# Designing a minibinder for a Streptomyces anti-sigma factor antagonist

The target was the anti-sigma factor antagonist from Streptomyces sp. col6.

Target sequence: MSPLKITPDETPAGPALQVIGELDYASSAALSLRTEALRLSPGQRLVVDLSGVEFCDSTGITALLAARQHAQAAGATMVLDAVPTHLIRIFTLTGLDQVFTFRPGDLA

Starting binder sequence: SLEKEYLKAVKEYAEAAKSKEERDFIYAVAADLYETGSAKEYLEVLKNTPPSTESVYLHPGQRPYGTESPRYKRFMEKLQ

A model of the two together, with the target as the first chain:
């Protein structure tokens, strides 16, 4: 079991979070707390790098959706970056690939 | 009602899945979204997105995909 690690960063377009490890019912609150602490302004973009996510359950997906809603409430957008294939398949299974915005192939 | 439409759409979407594990995952996500205020948005997704025809590899030996949560249990009671 890999503990969840969240590494913040800043880009010209807004904040970024690198998420590493297992995003599940034991760890998803850490992502939610980090997201809620972000200061987002209208027109900014929150980038969430998922390249290091080894596992994600339904609570992890819910935490990602909450992060998206947090950005939207501030007038910002959220983009998922470097999403591993196993997560793409889970998003497709649930239809949520229609909801999330994906960065087209750029590595952070 | 939104609740009735949501439950029907989720059930139809989950029943198209190829395994119990995939169905349980879909129900767990739907339960969470219902209780966190996203039911209307997810209902529109379910109505406009055909269910996947490909099996999803869910990692064996990992923790349950949300099926032990109170949200999931309450949601499954509504399906009865």
């Amino acid at each position: 079991m890999s503990p969840l690690k969240i590494t913040p960063d800043e880009t010209p377009a807004g904040p970024a979070l690198q998420v590493i490890g297992e995003l599940d019912y034991a760890s998803s609150a850490a992502l939610s707390l980090r997201t809620e602490a972000l200061r987002l302004s209208p027109g900014q973009r929150l980038v969430v790098d998922l390249s290091g996510v080894e596992f994600c359950d339904s609570t992890g997906i819910t935490a990602l959706l909450a992060a998206r809603q947090h950005a939207q409430a501030a007038g910002a957008t959220m983009v998922l970056d470097a999403v591993p294939t196993h997560l793409i398949r889970i998003f497709t299974l649930t239809g949520l690939d229609q909801v999330f915005t994906f960065r087209p192939g750029d590595l952070a | 009602s939104l609740e009735k439409e949501y439950l029907k759409a989720v059930k139809e979407y989950a029943e198209a899945a190829k395994s119990k594990e995939e169905r349980d995952f879909i129900y767990a996500v739907a339960a969470d979204l219902y209780e966190t205020g996203s039911a209307k948005e997810y209902l529109e997704v379910l109505k406009n997105t055909p269910p996947s025809t490909e099996s999803v590899y869910l990692h064996p030996g990992q923790r349950p995909y949300g099926t032990e949560s109170p949200r999931y249990k309450r949601f499954m009671e509504k399906l009865q």

All structures and binding effects here are a model's predictions, presumably sensible but never measured.

## Step 1: E22W, L33Y and V45Q

These mutations together caused a large predicted loss and were dropped. Binder E22 and L33, in helix 2, had rested against target L93 and L65, and V45, in helix 3, against target G95. The larger replacements may have crowded the interface, but the mutant could not be placed reliably, so its contacts were unknown.

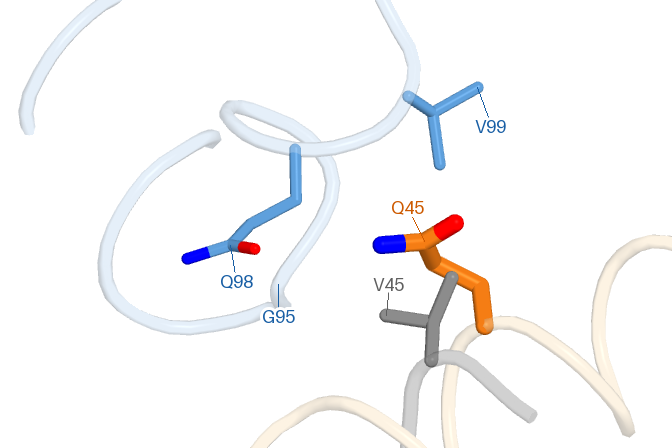
V45Q near target G95, Q98 and V99, with the old side chain gray, the new one orange and target residues blue. Dashes in these pictures mark polar contacts in a single prediction; only those that persist from model to model count as bonds in the text.

## Step 2: Y13W

Computed binding stayed about level with Y13W, in helix 1, so tyrosine remained. Tyrosine had lain against target T94. Tryptophan kept that contact, reached G95 and hydrogen-bonded to the L93 backbone. Binder V56 meanwhile lost target L93, perhaps offsetting the additions.

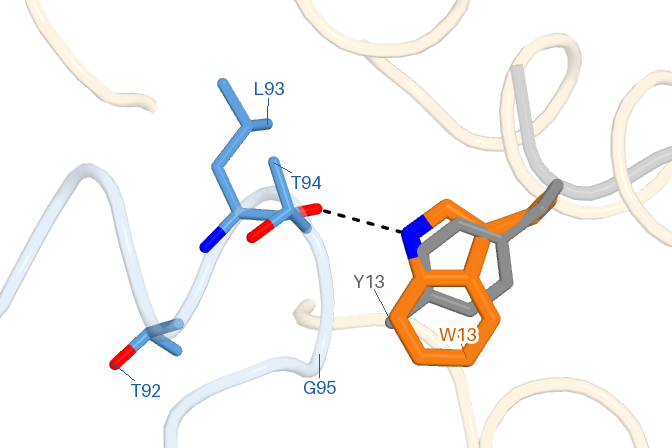
Y13W beside target residues T92 through G95.

## Step 3: Y65F

The loop mutation Y65F ranked alongside the starting design and was not kept. Tyrosine had leaned on target D57, whereas phenylalanine only grazed S58. Neither the hydroxyl nor that contact appeared to matter much.

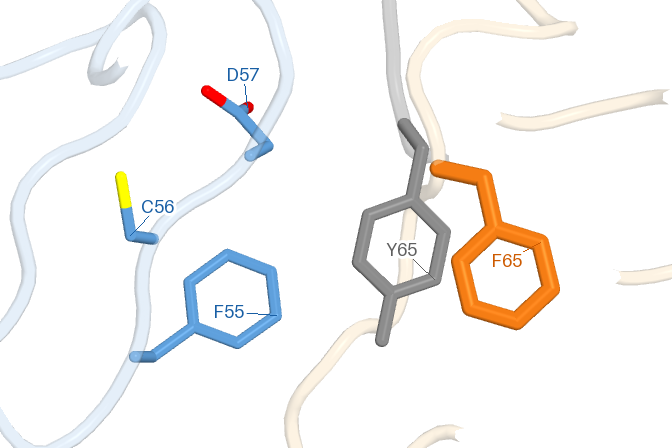
Y65F with target F55, C56 and D57.

## Step 4: V29L

V29L gave a better predicted binder, which became the current lead. In helix 2, valine had touched target S58 and T94; leucine kept both and reached I61. The longer nonpolar side chain probably filled this space more completely. Elsewhere, binder D32 gained a hydrogen bond to the target T59 backbone, binder L33 met target T62, and binder R63 formed a salt bridge with target D24.

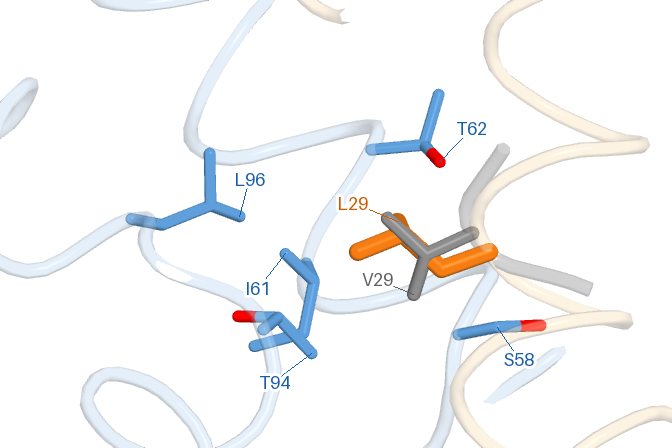
V29L among target S58, I61, T62, T94 and L96.

## Step 5: S52P

Predicted binding hardly moved with S52P, and it was set aside. This loop position went from brushing target T92 to brushing L93. Binder Y13 gained a hydrogen bond to the target L93 backbone and T36 met target T62, but R63 left target F55.

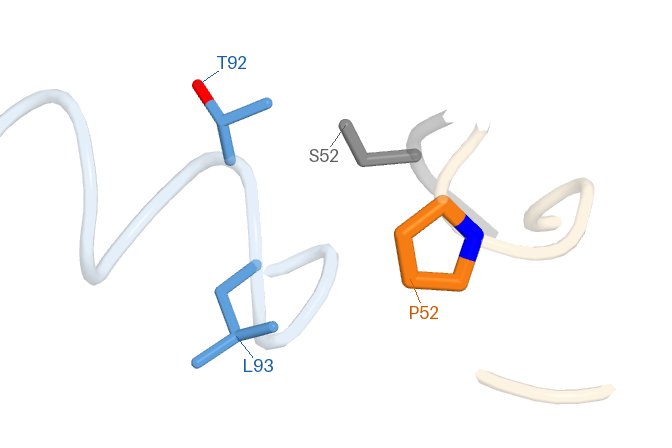
S52P next to target T92 and L93.

## Step 6: F25G, I26N and Y65M

This combination ranked far lower and was discarded. In helix 2, F25 had spanned target D57, S58, I61, I90 and T94, while I26 lay against L93. Neither replacement held a lasting contact. In the loop, M65 kept target D57 but lost F55 and the backbone's hydrogen bonds to S58. Stripping away nonpolar surface was a plausible cause, though no single mutation could be blamed.

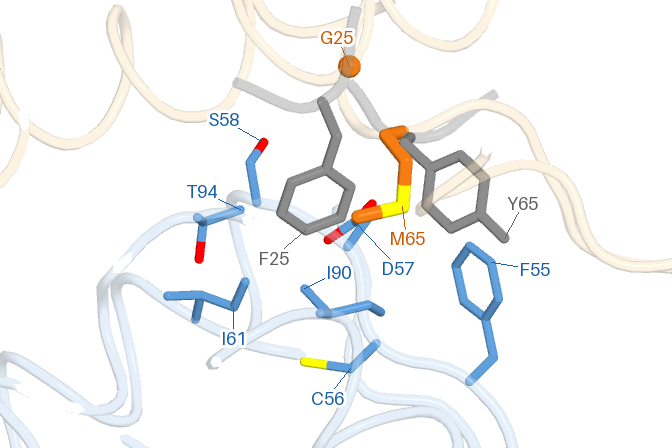
Y65M and F25G with target F55 through S58, I61, I90 and T94.

## Step 7: S38L

S38L, in helix 3, left computed binding essentially unchanged and was not adopted. Serine's hydrogen bond to target Q69 gave way to leucine packing against the same residue, and binder E41 lost its salt bridge with target R68. These polar links seemed replaceable.

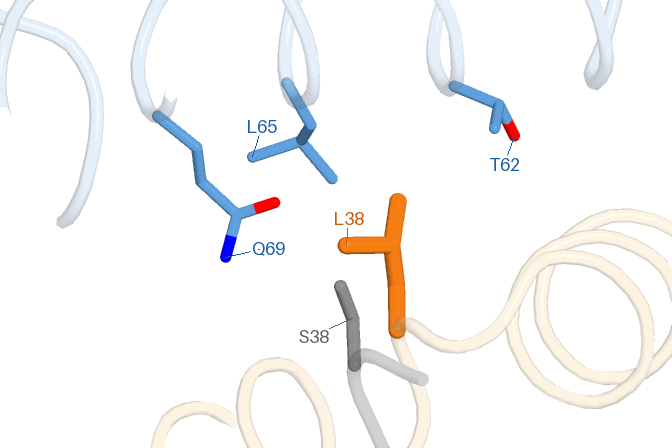
S38L near target T62, L65 and Q69.

## Step 8: E12R, A17L and S52P

Computed binding went up with this trio, and all were carried into the current lead. Position 12, in helix 1, made no persistent contact before or after. In the loops, L17 reached target L93, which alanine had not, and P52 settled against it too. Binder I26 gained target T94, binder Y57 gained R89, and Y13 traded T94 packing for a hydrogen bond to the L93 backbone.

Enclosing the hydrophobic L93 more fully may have helped. However, S52P alone had been neutral and the other mutations were not tested singly, so the credit belonged to the set.

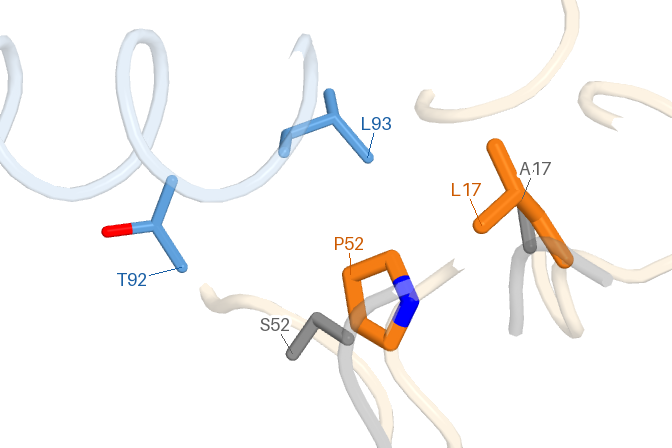
S52P and A17L around target T92 and L93.

## Step 9: H59E

H59E brought neither a clear predicted gain nor a loss, so histidine stayed. This loop residue had touched target H86, while glutamate found no regular partner. The contact apparently contributed little.

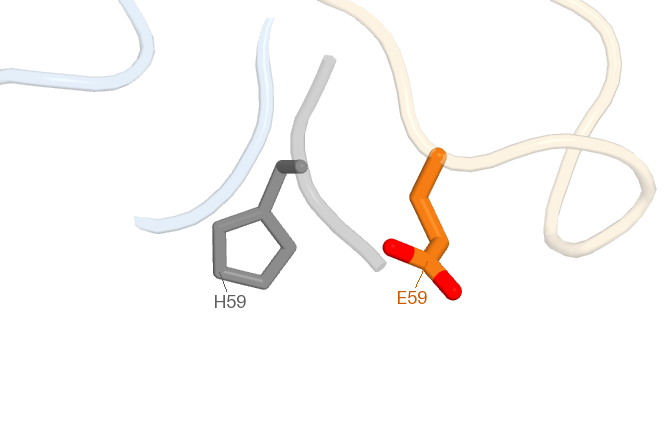
H59E, with the old binder laid onto the new pose and no target residue close enough to draw.

## Step 10: Y13W

On the current lead, Y13W ranked about the same and was passed over. Tryptophan preserved tyrosine's hydrogen bond to the target L93 backbone and added contact with T94 and G95. As in step 2, the larger ring fitted without evident benefit.

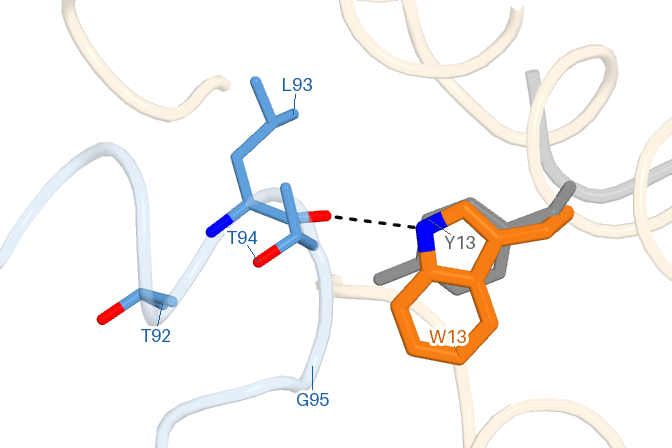
Y13W alongside target T92, L93, T94 and G95.

## Step 11: K8R

Predicted binding was similar with K8R, and lysine was retained. This helix 1 swap conserved the positive charge, and neither side chain consistently reached the target.

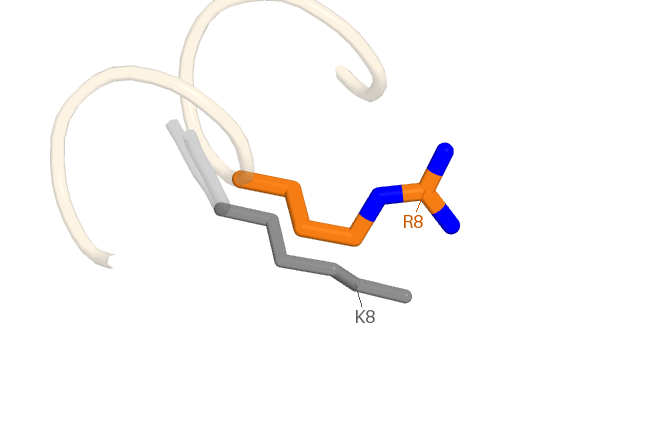
K8R, with no target residue near enough to show.

## Step 12: K20P

K20P made no appreciable difference to computed binding and was left out. Neither residue engaged the target. Proline often disrupts helices, but was perhaps tolerated because it sat near the start of helix 2.

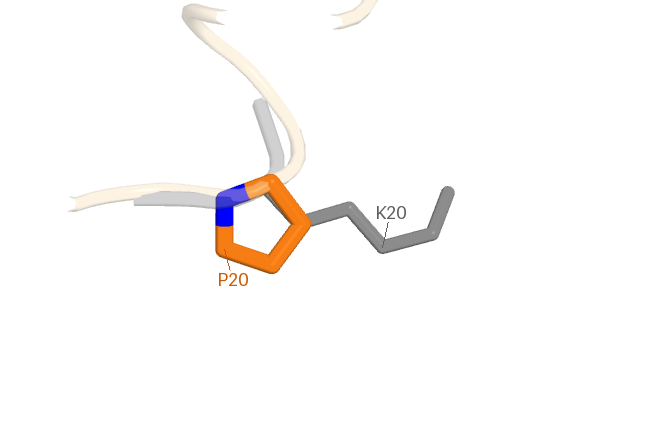
K20P, with no target residue within drawing range.

## Step 13: L17F, L58I and G66F

These loop mutations produced a poorer predicted binder and were rejected. F17 still met target L93, but I58 lost leucine's light touch on target I90 and L93, and F66 only skimmed target S58. Binder Y65 gained target Y25 but lost its backbone-to-backbone hydrogen bond with S58, and both it and binder R63 left target F55. Replacing a flexible glycine may have reshaped the loop, though that mutation was not isolated.

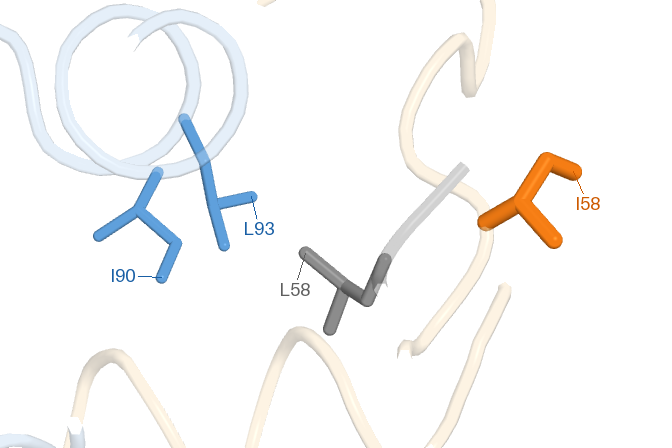
L58I near target I90 and L93.

## Step 14: V45H, Q62I and Y65R

Computed binding fell sharply with this set, so the current lead stood. In helix 3, H45 kept valine's contact with target G95, hydrogen-bonded to its backbone and reached Q98 and V99. In the loop, I62 newly touched target I90. R65 formed salt bridges with target E22 and D24, but binder R63 lost those same partners, and position 65 gave up target D57 and its hydrogen bonds to S58. The bridges had merely changed hands, although the contacts did not fully explain so large a drop.

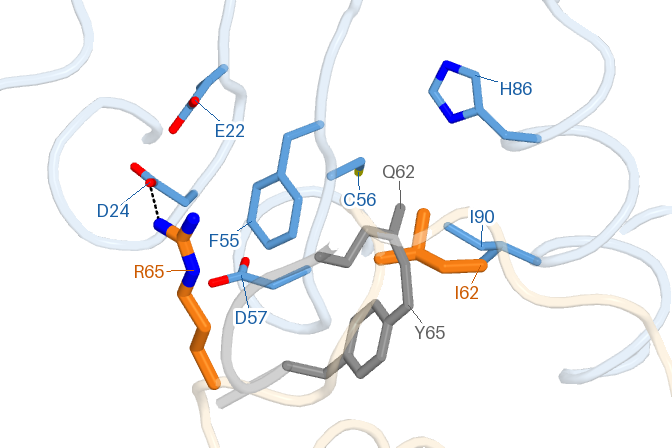
Y65R and Q62I with target E22, D24, F55, C56, D57, H86 and I90.

## Step 15: V56R

V56R was roughly neutral for predicted binding and was not taken forward. The loop valine had rested against target R89. Arginine made no stable contact, possibly because like charges repel, yet losing this contact cost little.

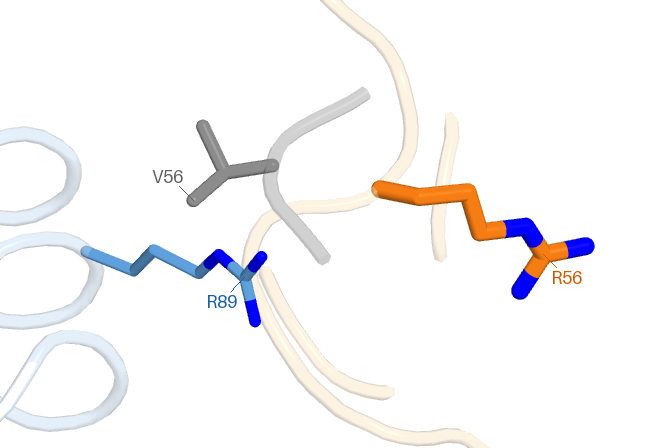
V56R beside target R89.

## Step 16: F25N

Predicted binding was weaker with F25N, so phenylalanine stayed. Its ring had covered target D57, S58, I61, I90, L93 and T94; asparagine retained only L93. Binder D32 also lost its packing against target T62, and binder Y65 lost F55 and its backbone-to-backbone bond with S58. This single mutation suggested that the largely nonpolar patch needed a bulky hydrophobic partner, which might also steady neighboring contacts.

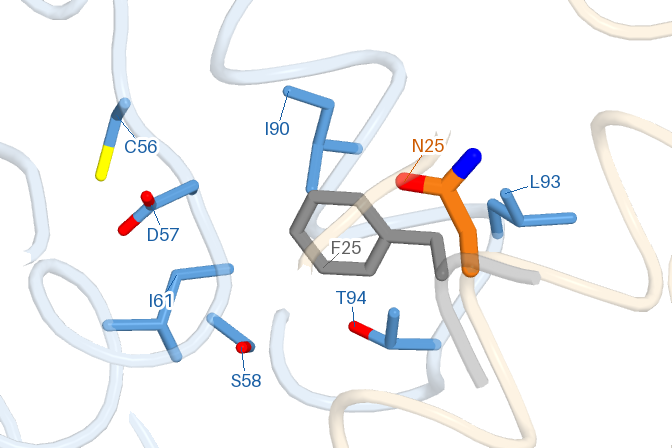
F25N among target C56, D57, S58, I61, I90, L93 and T94.

## Step 17: Y65W

Y65W ranked level with the current lead and did not replace it. Tryptophan lost target D57 but kept F55 and the hydrogen bonds to S58. Those bonds used the binder's backbone, which may explain why another aromatic side chain could substitute.

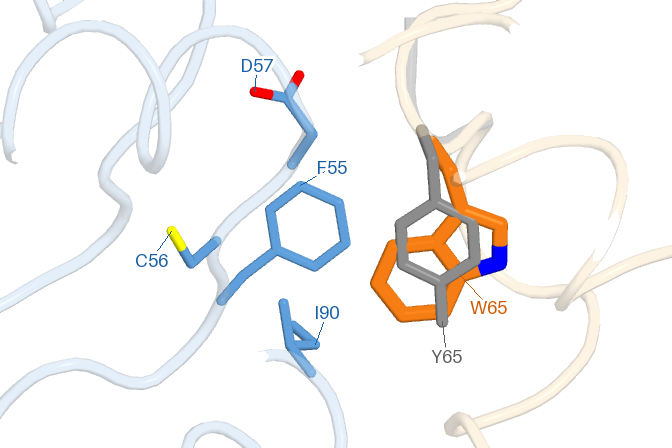
Y65W with target F55, C56, D57 and I90.

## Step 18: Y13W, G61S and E68P

Together these mutations gave a predicted loss and were abandoned. W13 made the same contacts as in step 10. In the loop, S61 just reached target F55, and position 68 remained out of contact. Binder F25, D32 and Y57 lost packing against target S58, T62 and R89, respectively. Since Y13W alone had been neutral, the loop mutations, or their combination with it, were the likelier cause.

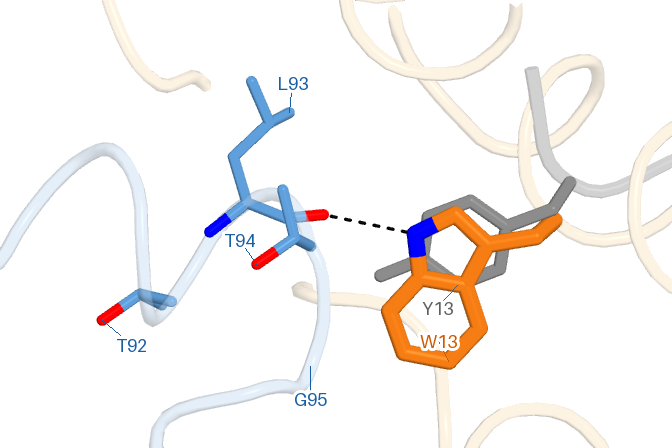
Y13W against target residues T92 through G95.

## Step 19: Y13A, P52S and V56I

This design was a much poorer predicted binder and was not kept. A13 lost tyrosine's hydrogen bond to the target L93 backbone, and S52 lost proline's contact with L93. I56 kept target R89 and added T92, while binder S38 and Y57 lost target Q69 and R89. Loosening the hold around L93 may have hurt, but the individual effects were unresolved.

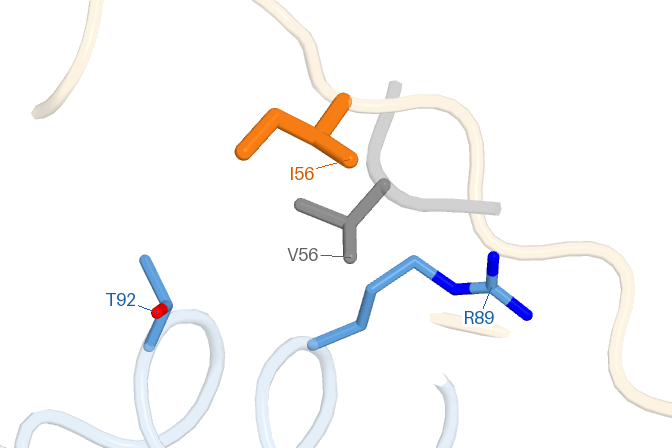
V56I next to target R89 and T92.

## The final design

The best design came from step 8 and carried E12R, A17L, V29L and S52P. Its predicted binding was far stronger than the starting design's, and its interface was modelled with confidence.

Final binder sequence: SLEKEYLKAVKRYAEALKSKEERDFIYALAADLYETGSAKEYLEVLKNTPPPTESVYLHPGQRPYGTESPRYKRFMEKLQ

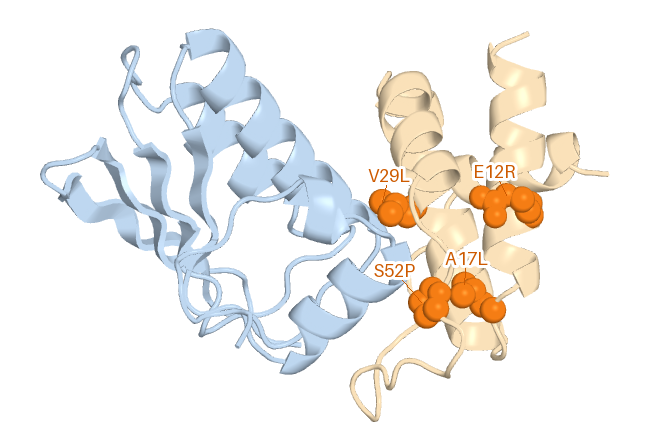
The final complex, with the target pale blue, the binder pale orange and side chains that differ from the start as orange spheres.

## What the predictions favored

The predictions favored nonpolar coverage of target I61, I90, L93 and T94. The clearest evidence came from helix 2, where phenylalanine outranked asparagine at binder position 25 and leucine outranked valine at 29. Binder L17, I26 and P52 surrounded target L93, though their separate contributions were uncertain. Tyrosine or tryptophan suited binder position 13, bonding to the L93 backbone.

Around this core, binder D32 and Y42 hydrogen-bonded to target S58 and the T94 backbone, and binder L33 covered target L65. In the loop, binder R63 paired with target E22 and D24, while position 65 accepted any aromatic residue tried. Binder positions 8, 20, 38, 56 and 59 tolerated their single substitutions without gain.

The predictions argued against a small or polar residue at binder position 25. More tentatively, since the evidence came from combined mutations, they disfavored shrinking position 13, replacing loop glycines 61 and 66, putting a nonaromatic residue at 65, or enlarging 22, 33 and 45 together.